Tuning a minibinder against ThiS

The target is the thiamine biosynthesis protein ThiS from Planctomycetota, or possibly one domain of it.

Target sequence: MTMLRINGTDREFPAGIPHTLTELLEQLGINQATVVAEIDGKIVERQSFAQTRLSSGQAVELVRFVGGG

Starting binder, 94 residues: LIELFEKVVKAKSPEEAVSLVNQMYEDLKKKGEVTPENMAIVVVAMTKMIRKFPGDLDKMDSLLKAERMKNIFRKVVEQVKSNPGGPTTLEHNQ

This is the structural model for those sequences.
Amino acid sequence: MTMLRINGTDREFPAGIPHTLTELLEQLGINQATVVAEIDGKIVERQSFAQTRLSSGQAVELVRFVGGG
Amino acid sequence: LIELFEKVVKAKSPEEAVSLVNQMYEDLKKKGEVTPENMAIVVVAMTKMIRKFPGDLDKMDSLLKAERMKNIFRKVVEQVKSNPGGPTTLEHNQ
């Protein structure tokens, strides 16, 4: 009951899944300013990451973008 | 852009999914909104269709219209295969 599907692969969280998308990204070491996230068929707006609650068994798709100029 | 993304998620065939992805890119070009963040949304759409239609990768490559989209698609396919579970990275170096 402590698993998320991240980018097509199940990942276990023995201490419990992160409560929000922001917490997930911090645990993964991903800078939320450079990522696009999708949950349950919907793009999550970056300003909503801290208020986006996660449930066990959800599928999350993450794409990082590297701003190069 | 988001409206088309949601249609890709609901697409019932690889042909439909690619048609919508082609439209996403063309709409961004018309509006002058081809930015790294918007292209990352296009890449999310690509990962969703790749996972949904894994047996149709060659067909989807052939149906993508822009050469840039074909190149991005091929890199995304490679990343999905070589780094399962890791985030796909869109690089802006072309």
């Amino acid at each position: 009951m402590t698993m998320l599907r991240i980018n097509g692969t199940d990942r276990e969280f023995p201490a419990g899944i992160p409560h929000t998308l922001t917490e997930l990204l911090e645990q993964l070491g991903i800078n939320q300013a450079t990522v696009v996230a999708e949950i349950d068929g919907k793009i999550v707006e970056r300003q909503s990451f801290a208020q986006t609650r996660l449930s066990s068994g959800q599928a999350v798709e993450l794409v990082r973008f590297v701003g190069g100029g | 852009l988001i409206e088309l993304f949601e249609k890709v998620v609901k697409a019932k065939s690889p042909e439909e999914a690619v048609s919508l992805v082609n439209q996403m890119y063309e709409d961004l070009k018309k509006k002058g909104e081809v930015t790294p963040e918007n292209m990352a949304i296009v890449v999310v759409a690509m990962t969703k269709m790749i996972r949904k239609f894994p047996g149709d990768l060659d067909k989807m490559d052939s149906l993508l219209k822009a050469e840039r989209m074909k190149n991005i698609f091929r890199k995304v396919v490679e990343q999905v295969k070589s780094n399962p579970g890791g985030p796909t990275t869109l690089e802006h170096n072309q």

All structures and binding outcomes here come from computation rather than measurement.

The site lies mostly along the target's strands, where hydrophobic Val36, Ile43, Val63 and Phe65 sit beside acidic Glu38 and Glu61. The binder lays its third helix across this surface, reaches the loop around Ile43 with its first helix, and pairs a strand with the target's backbone from Leu62 to Val66. Each trial mutates the working design, meaning the best binder so far.

1. Q: What happens with aspartate in place of Glu6 and isoleucine in place of Arg51? Glu6 forms a salt bridge with the target's Lys42, while Arg51 forms one with its Glu61 and touches its Asn7 and Gly8. A: The design is predicted to bind far worse. Both bridges vanish, as does Arg51's hydrogen bond to the Asn7 backbone. Shorter side chains and a lost positive charge are likely causes, though their shares are unknown.

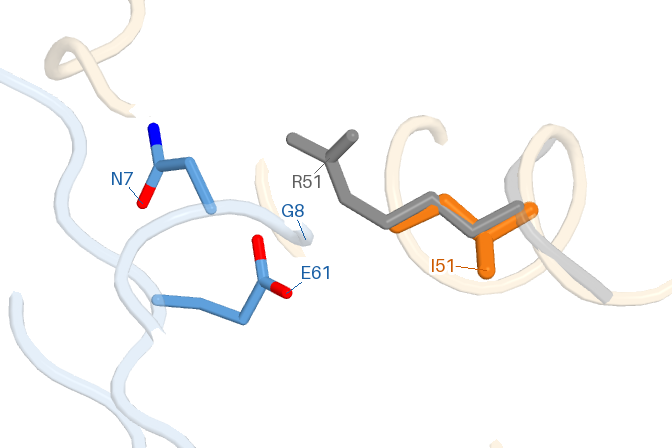
Isoleucine in place of Arg51 near target Asn7, Gly8 and Glu61, with the old side chain gray, the new one orange and target residues blue. These views use one predicted model apiece and draw its polar contacts as dashes; a bond that most other predictions lack is treated as absent in the text.

2. Q: How about tyrosine in place of Phe5 and alanine in place of Arg51? Phe5, on the first helix, rests against the target's Glu38, Lys42 and Ile43. A: The modelled interaction gets weaker. Tyrosine adds a hydrogen bond to Glu38 but leaves Lys42, and alanine makes no lasting contact. Losing arginine's reach and charge may again be costly.

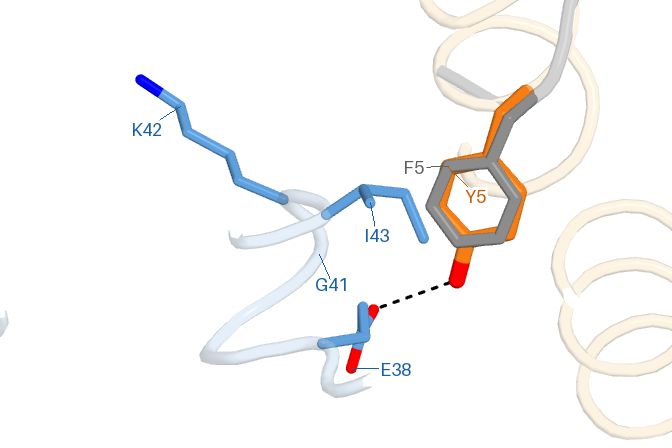
Tyrosine in place of Phe5, beside target Glu38, Gly41, Lys42 and Ile43.

3. Q: What comes of leucine in place of Val44 and valine in place of Thr88? Val44, on the third helix, nestles among the target's Val36, Glu38, Ile43, Glu61 and Val63; Thr88 pairs with its backbone at Leu62 and Arg64. A: This is a predicted gain, and both mutations are kept. Leucine trades Ile43 for target Ala37, while Val88 retains only the Arg64 pairing. Leucine may fill the site better, and valine suits strands, but neither is tested alone.

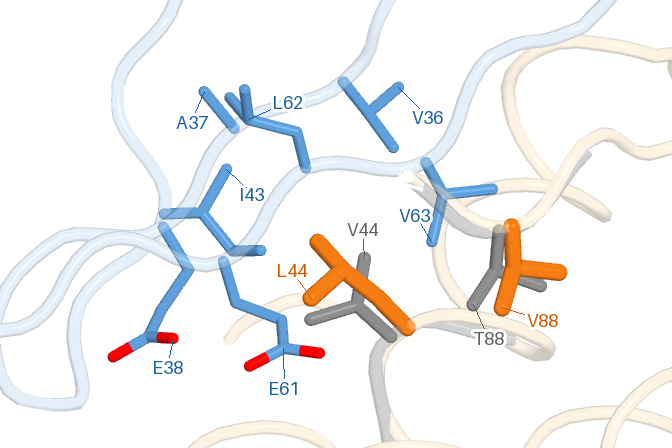
Leucine in place of Val44 and valine in place of Thr88, with target residues including Val36, Ala37, Leu62 and Val63.

4. Q: What about lysine in place of both Ile2 and Gly86? Ile2 touches the target's Ile43, and Gly86's backbone hydrogen-bonds to its Asn7. A: The pair is predicted to be beneficial and joins the working design. Lys2 keeps Ile43 and adds a salt bridge to target Glu45, while Lys86 only grazes Asn7. The new charge pair is a plausible explanation, though it is not isolated.

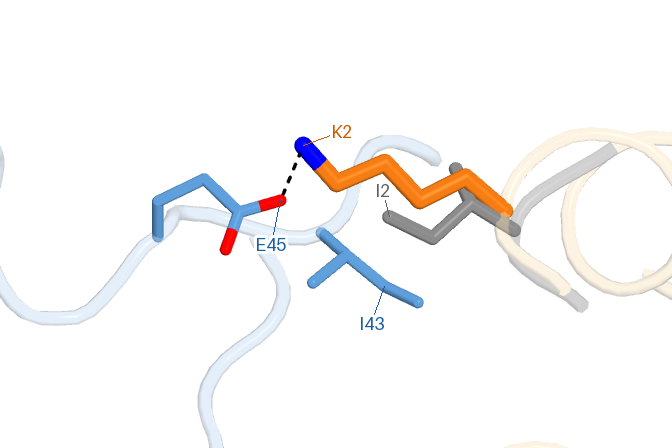
Lysine in place of Ile2, with target Ile43 and Glu45.

5. Q: Does arginine in place of Lys86, which only skims the target's Asn7, make a difference? A: It is predicted to be neutral, so lysine stays. Arginine makes equally little contact, suggesting that neither side chain contributes much here.

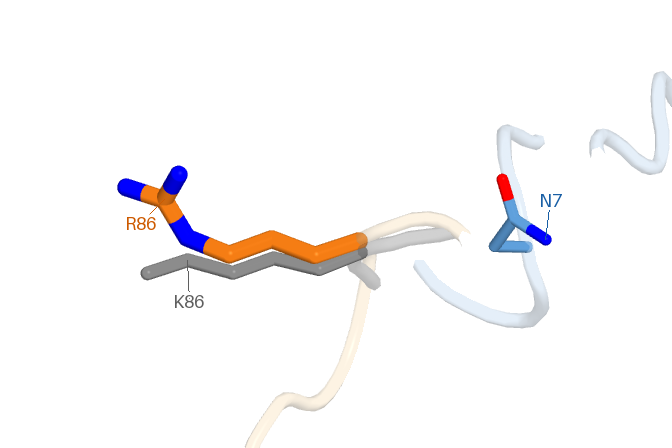
Arginine in place of Lys86, near target Asn7.

6. Q: What follows from tyrosine in place of Pro84 and valine in place of His92? Pro84, in a loop, brushes the target's Thr9; His92, on the strand, pairs with its Val66 backbone and leans on its Gly67. A: The variant scores below the working design. Tyrosine gains nothing, and valine keeps the pairing but loses Gly67. That contact, or proline's rigidity, may matter.

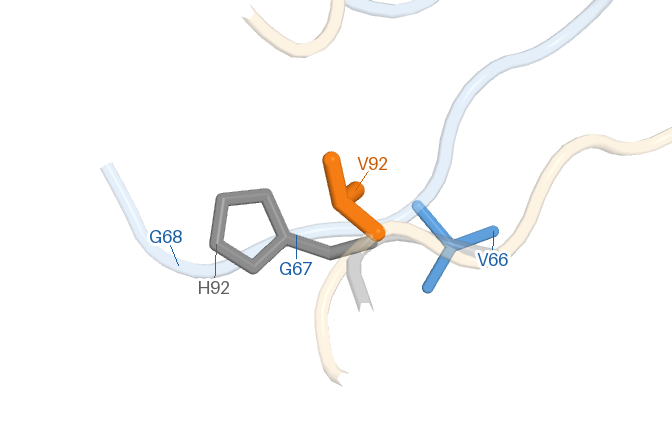
Valine in place of His92, alongside target Val66, Gly67 and Gly68.

7. Q: How does asparagine in place of Lys48 fare? This third-helix lysine lies against the target's Glu38 and Glu61, forming a salt bridge with the former. A: Predicted binding is about the same, and lysine remains. Asparagine hydrogen-bonds to Glu38, so a neutral polar partner appears sufficient.

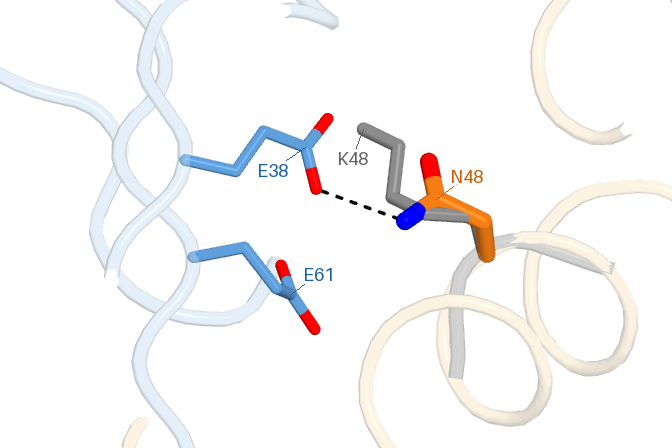
Asparagine in place of Lys48, with target Glu38 and Glu61.

8. Q: What about threonine in place of Arg51 and phenylalanine in place of His92? Arginine spans the target's Asn7, Gly8 and Glu61; histidine meets its Val66 and Gly67. A: The result is a predicted loss. Threonine has no stable contact, phenylalanine loses Gly67, and the binder's Thr47 gives up its hydrogen bond to Glu61. Poorer pairing with that acid probably contributes, although either mutation could be responsible.

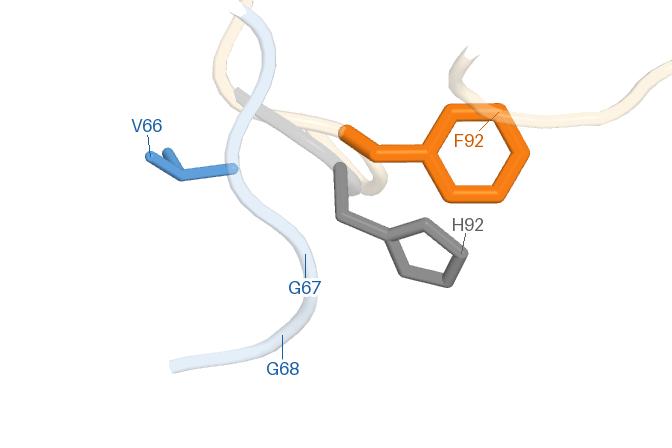
Phenylalanine in place of His92, near target Val66, Gly67 and Gly68.

9. Q: What is the effect of alanine in place of Val9 and isoleucine in place of Val88? Val9 sits against the target's Gly41, and Val88 pairs with its Arg64 backbone. A: The design is predicted to bind worse. Ile88 restores backbone pairing with target Leu62, but alanine scarcely reaches Gly41, and the binder's Thr47 and Lys48 lose contacts with target Glu61. Looser helix contacts may outweigh the extra pairing.

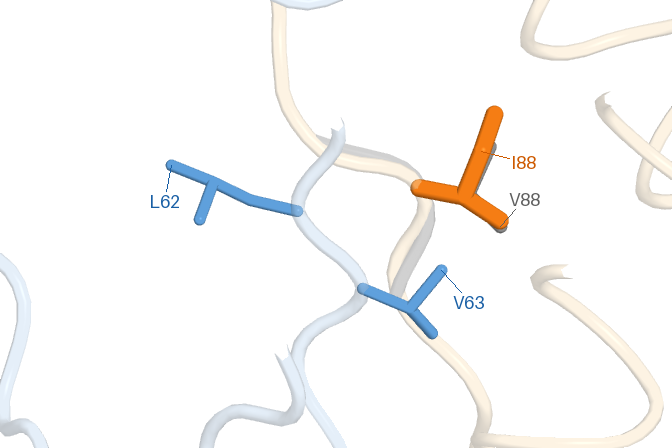
Isoleucine in place of Val88, beside target Leu62 and Val63.

10. Q: How about alanine in place of Phe5 and phenylalanine in place of Glu37? Phe5 covers the target's Glu38 and Ile43; Glu37, on the third helix, forms a salt bridge with its Arg46 and touches its Phe65. A: The modelled interaction gets much weaker. The new ring meets target Val36 and Phe65, but the bridge is gone and alanine hardly reaches Ile43. The added packing apparently cannot repay those losses.

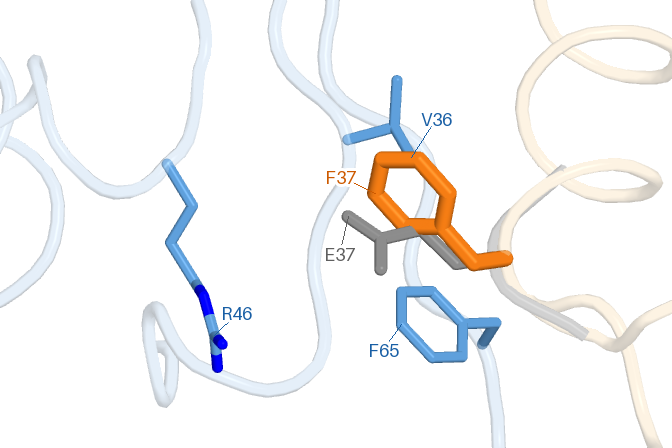
Phenylalanine in place of Glu37, with target Val36, Arg46 and Phe65.

11. Q: What does tyrosine in place of Leu90 do? This strand residue pairs with the target's backbone at Arg64 and Val66. A: It scores above the working design and is carried forward. Tyrosine preserves the pairing and rests on target Phe65, while the binder's Glu91 gains contact with Val66 and its His92 pairs with target Gly68. Aromatic packing may help seat the end of the strand.

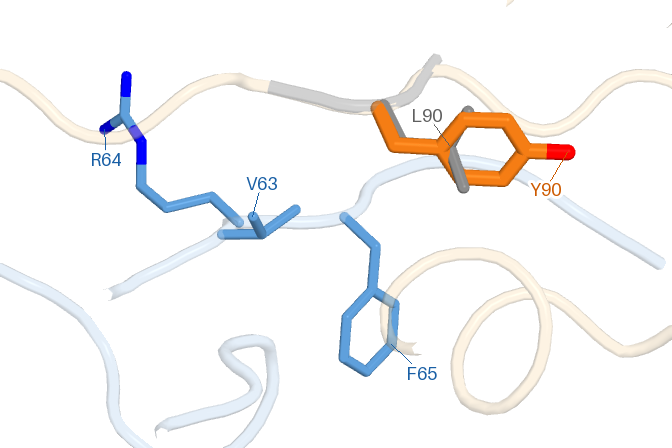
Tyrosine in place of Leu90, beside target Val63, Arg64 and Phe65.

12. Q: And arginine in place of Lys2, which touches the target's Ile43 and forms a salt bridge with its Glu45? A: The modelled interaction is essentially unchanged, so lysine stays. Arginine preserves both interactions, suggesting that either long, positive side chain serves.

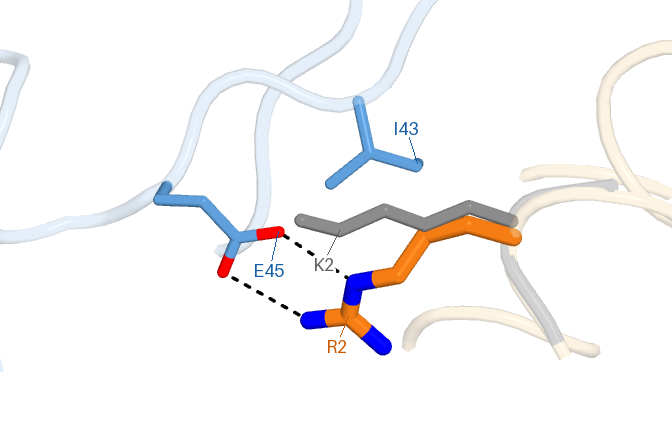
Arginine in place of Lys2, near target Ile43 and Glu45.

13. Q: What happens with asparagine in place of Pro84 and glutamate in place of Pro87? Pro84 grazes the target's Thr9, and Pro87 lies against its Leu62 and Arg64. A: The pair is predicted to be deleterious. Those contacts persist and glutamate even adds target Ile30, so the contacts do not explain the result. Perhaps the prolines usefully stiffen this segment.

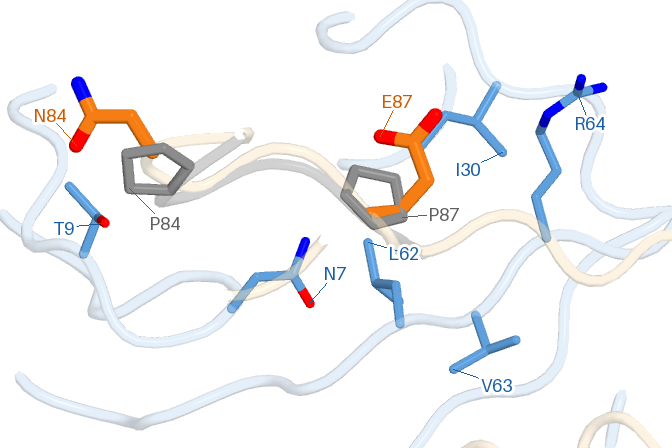
Glutamate in place of Pro87 and asparagine in place of Pro84, with target residues including Thr9, Ile30, Leu62 and Arg64.

14. Q: What comes of leucine in place of Tyr90 and phenylalanine in place of His92? Tyr90 rests on the target's Phe65, and His92 pairs with its Val66 and Gly68. A: The variant is predicted to bind worse. Leucine also touches Phe65, but the Gly68 pairing disappears. As in trial 11, how the strand's end sits may matter more than simply reaching Phe65.

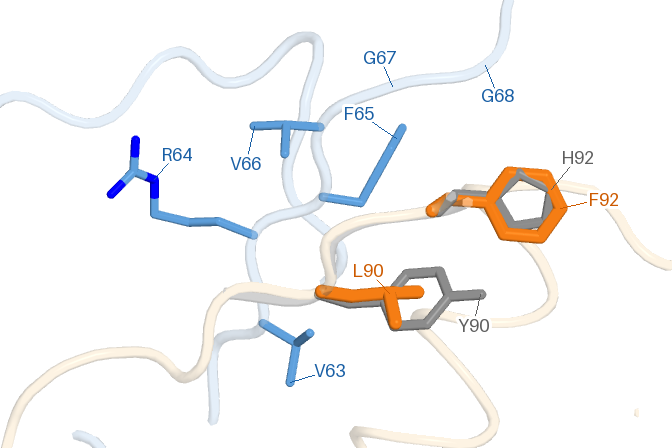
Leucine in place of Tyr90 and phenylalanine in place of His92, along target Val63 through Gly68.

15. Q: How do tryptophan in place of Leu44 and glutamine in place of Pro84 fare? Leu44 contacts the target's Val36, Glu38, Glu61 and Val63; Pro84 skims its Thr9. A: There is a large predicted loss. Glutamine gains nothing, while tryptophan adds target Ala37, Ile43 and a hydrogen bond to Glu38. However, the binder's Val9, Thr47 and Lys48 all lose contacts, suggesting that the bulky ring displaces the helices.

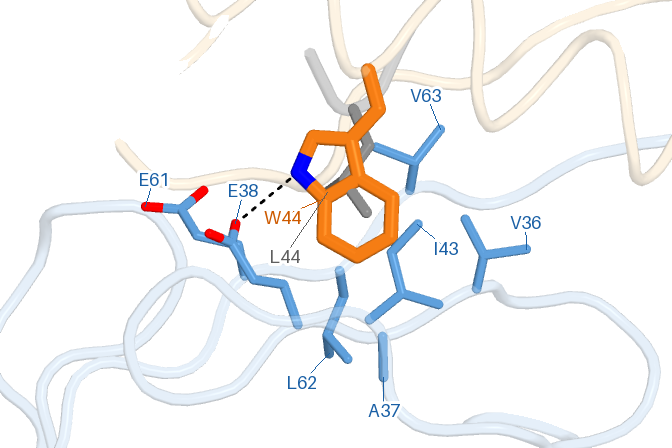
Tryptophan in place of Leu44, among target residues including Val36, Ala37, Glu38, Ile43 and Glu61.

16. Q: What about isoleucine in place of Thr89 and valine in place of Tyr90? Thr89 hydrogen-bonds to the target's Arg64, and Tyr90 lies on its Phe65. A: This scores far below the working design. Isoleucine swaps that bond for contact with target Val66. Valine still touches Phe65, but the contacts that the binder's Glu91 and His92 gained with tyrosine disappear. Losing both threonine's hydroxyl and tyrosine's ring may loosen the strand.

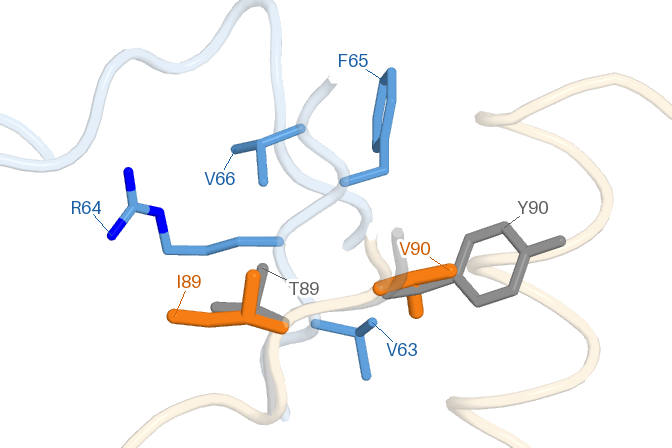
Valine in place of Tyr90 and isoleucine in place of Thr89, along target Val63 through Val66.

The best design comes from trial 11 and carries the mutations to Lys2, Leu44, Lys86, Val88 and Tyr90. It is predicted to bind far better than the start, with a confidently modelled interface.

Final sequence: LKELFEKVVKAKSPEEAVSLVNQMYEDLKKKGEVTPENMAIVVLAMTKMIRKFPGDLDKMDSLLKAERMKNIFRKVVEQVKSNPGKPVTYEHNQ

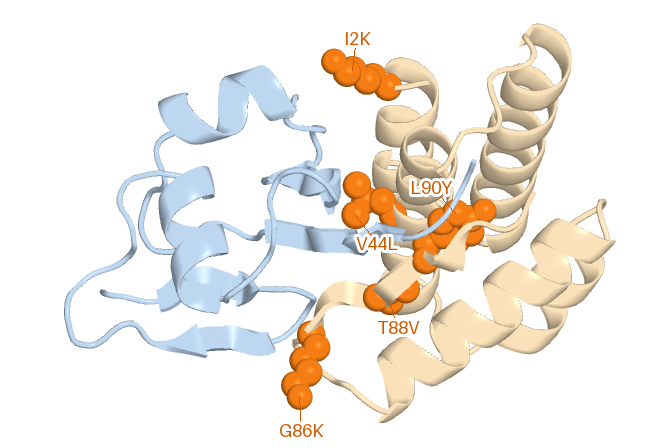
The final complex, with the target pale blue, the binder pale orange and side chains that differ from the start as orange spheres.

Against this target, the predictions favor a hydrophobic center ringed by complementary charges. On the binder's helices, that means medium-sized leucine at 44, with Phe5 and Val9 against the target's loop. Around them, the favored designs have Arg51 facing target Glu61, Glu37 facing target Arg46, and lysine or arginine at 2 facing target Glu45. Position 48 accepts lysine or asparagine.

Along the binder's strand, the predictions favor backbone pairing out to target Gly68, with Pro87, Val88, Thr89, Tyr90 and His92. Tyr90 is the only gain isolated by a single mutation, so the other preferences are less certain. The paired trials caution against shortening Arg51, crowding position 44, shrinking Phe5 or Val9, and replacing Pro84, Pro87, Thr89 or His92.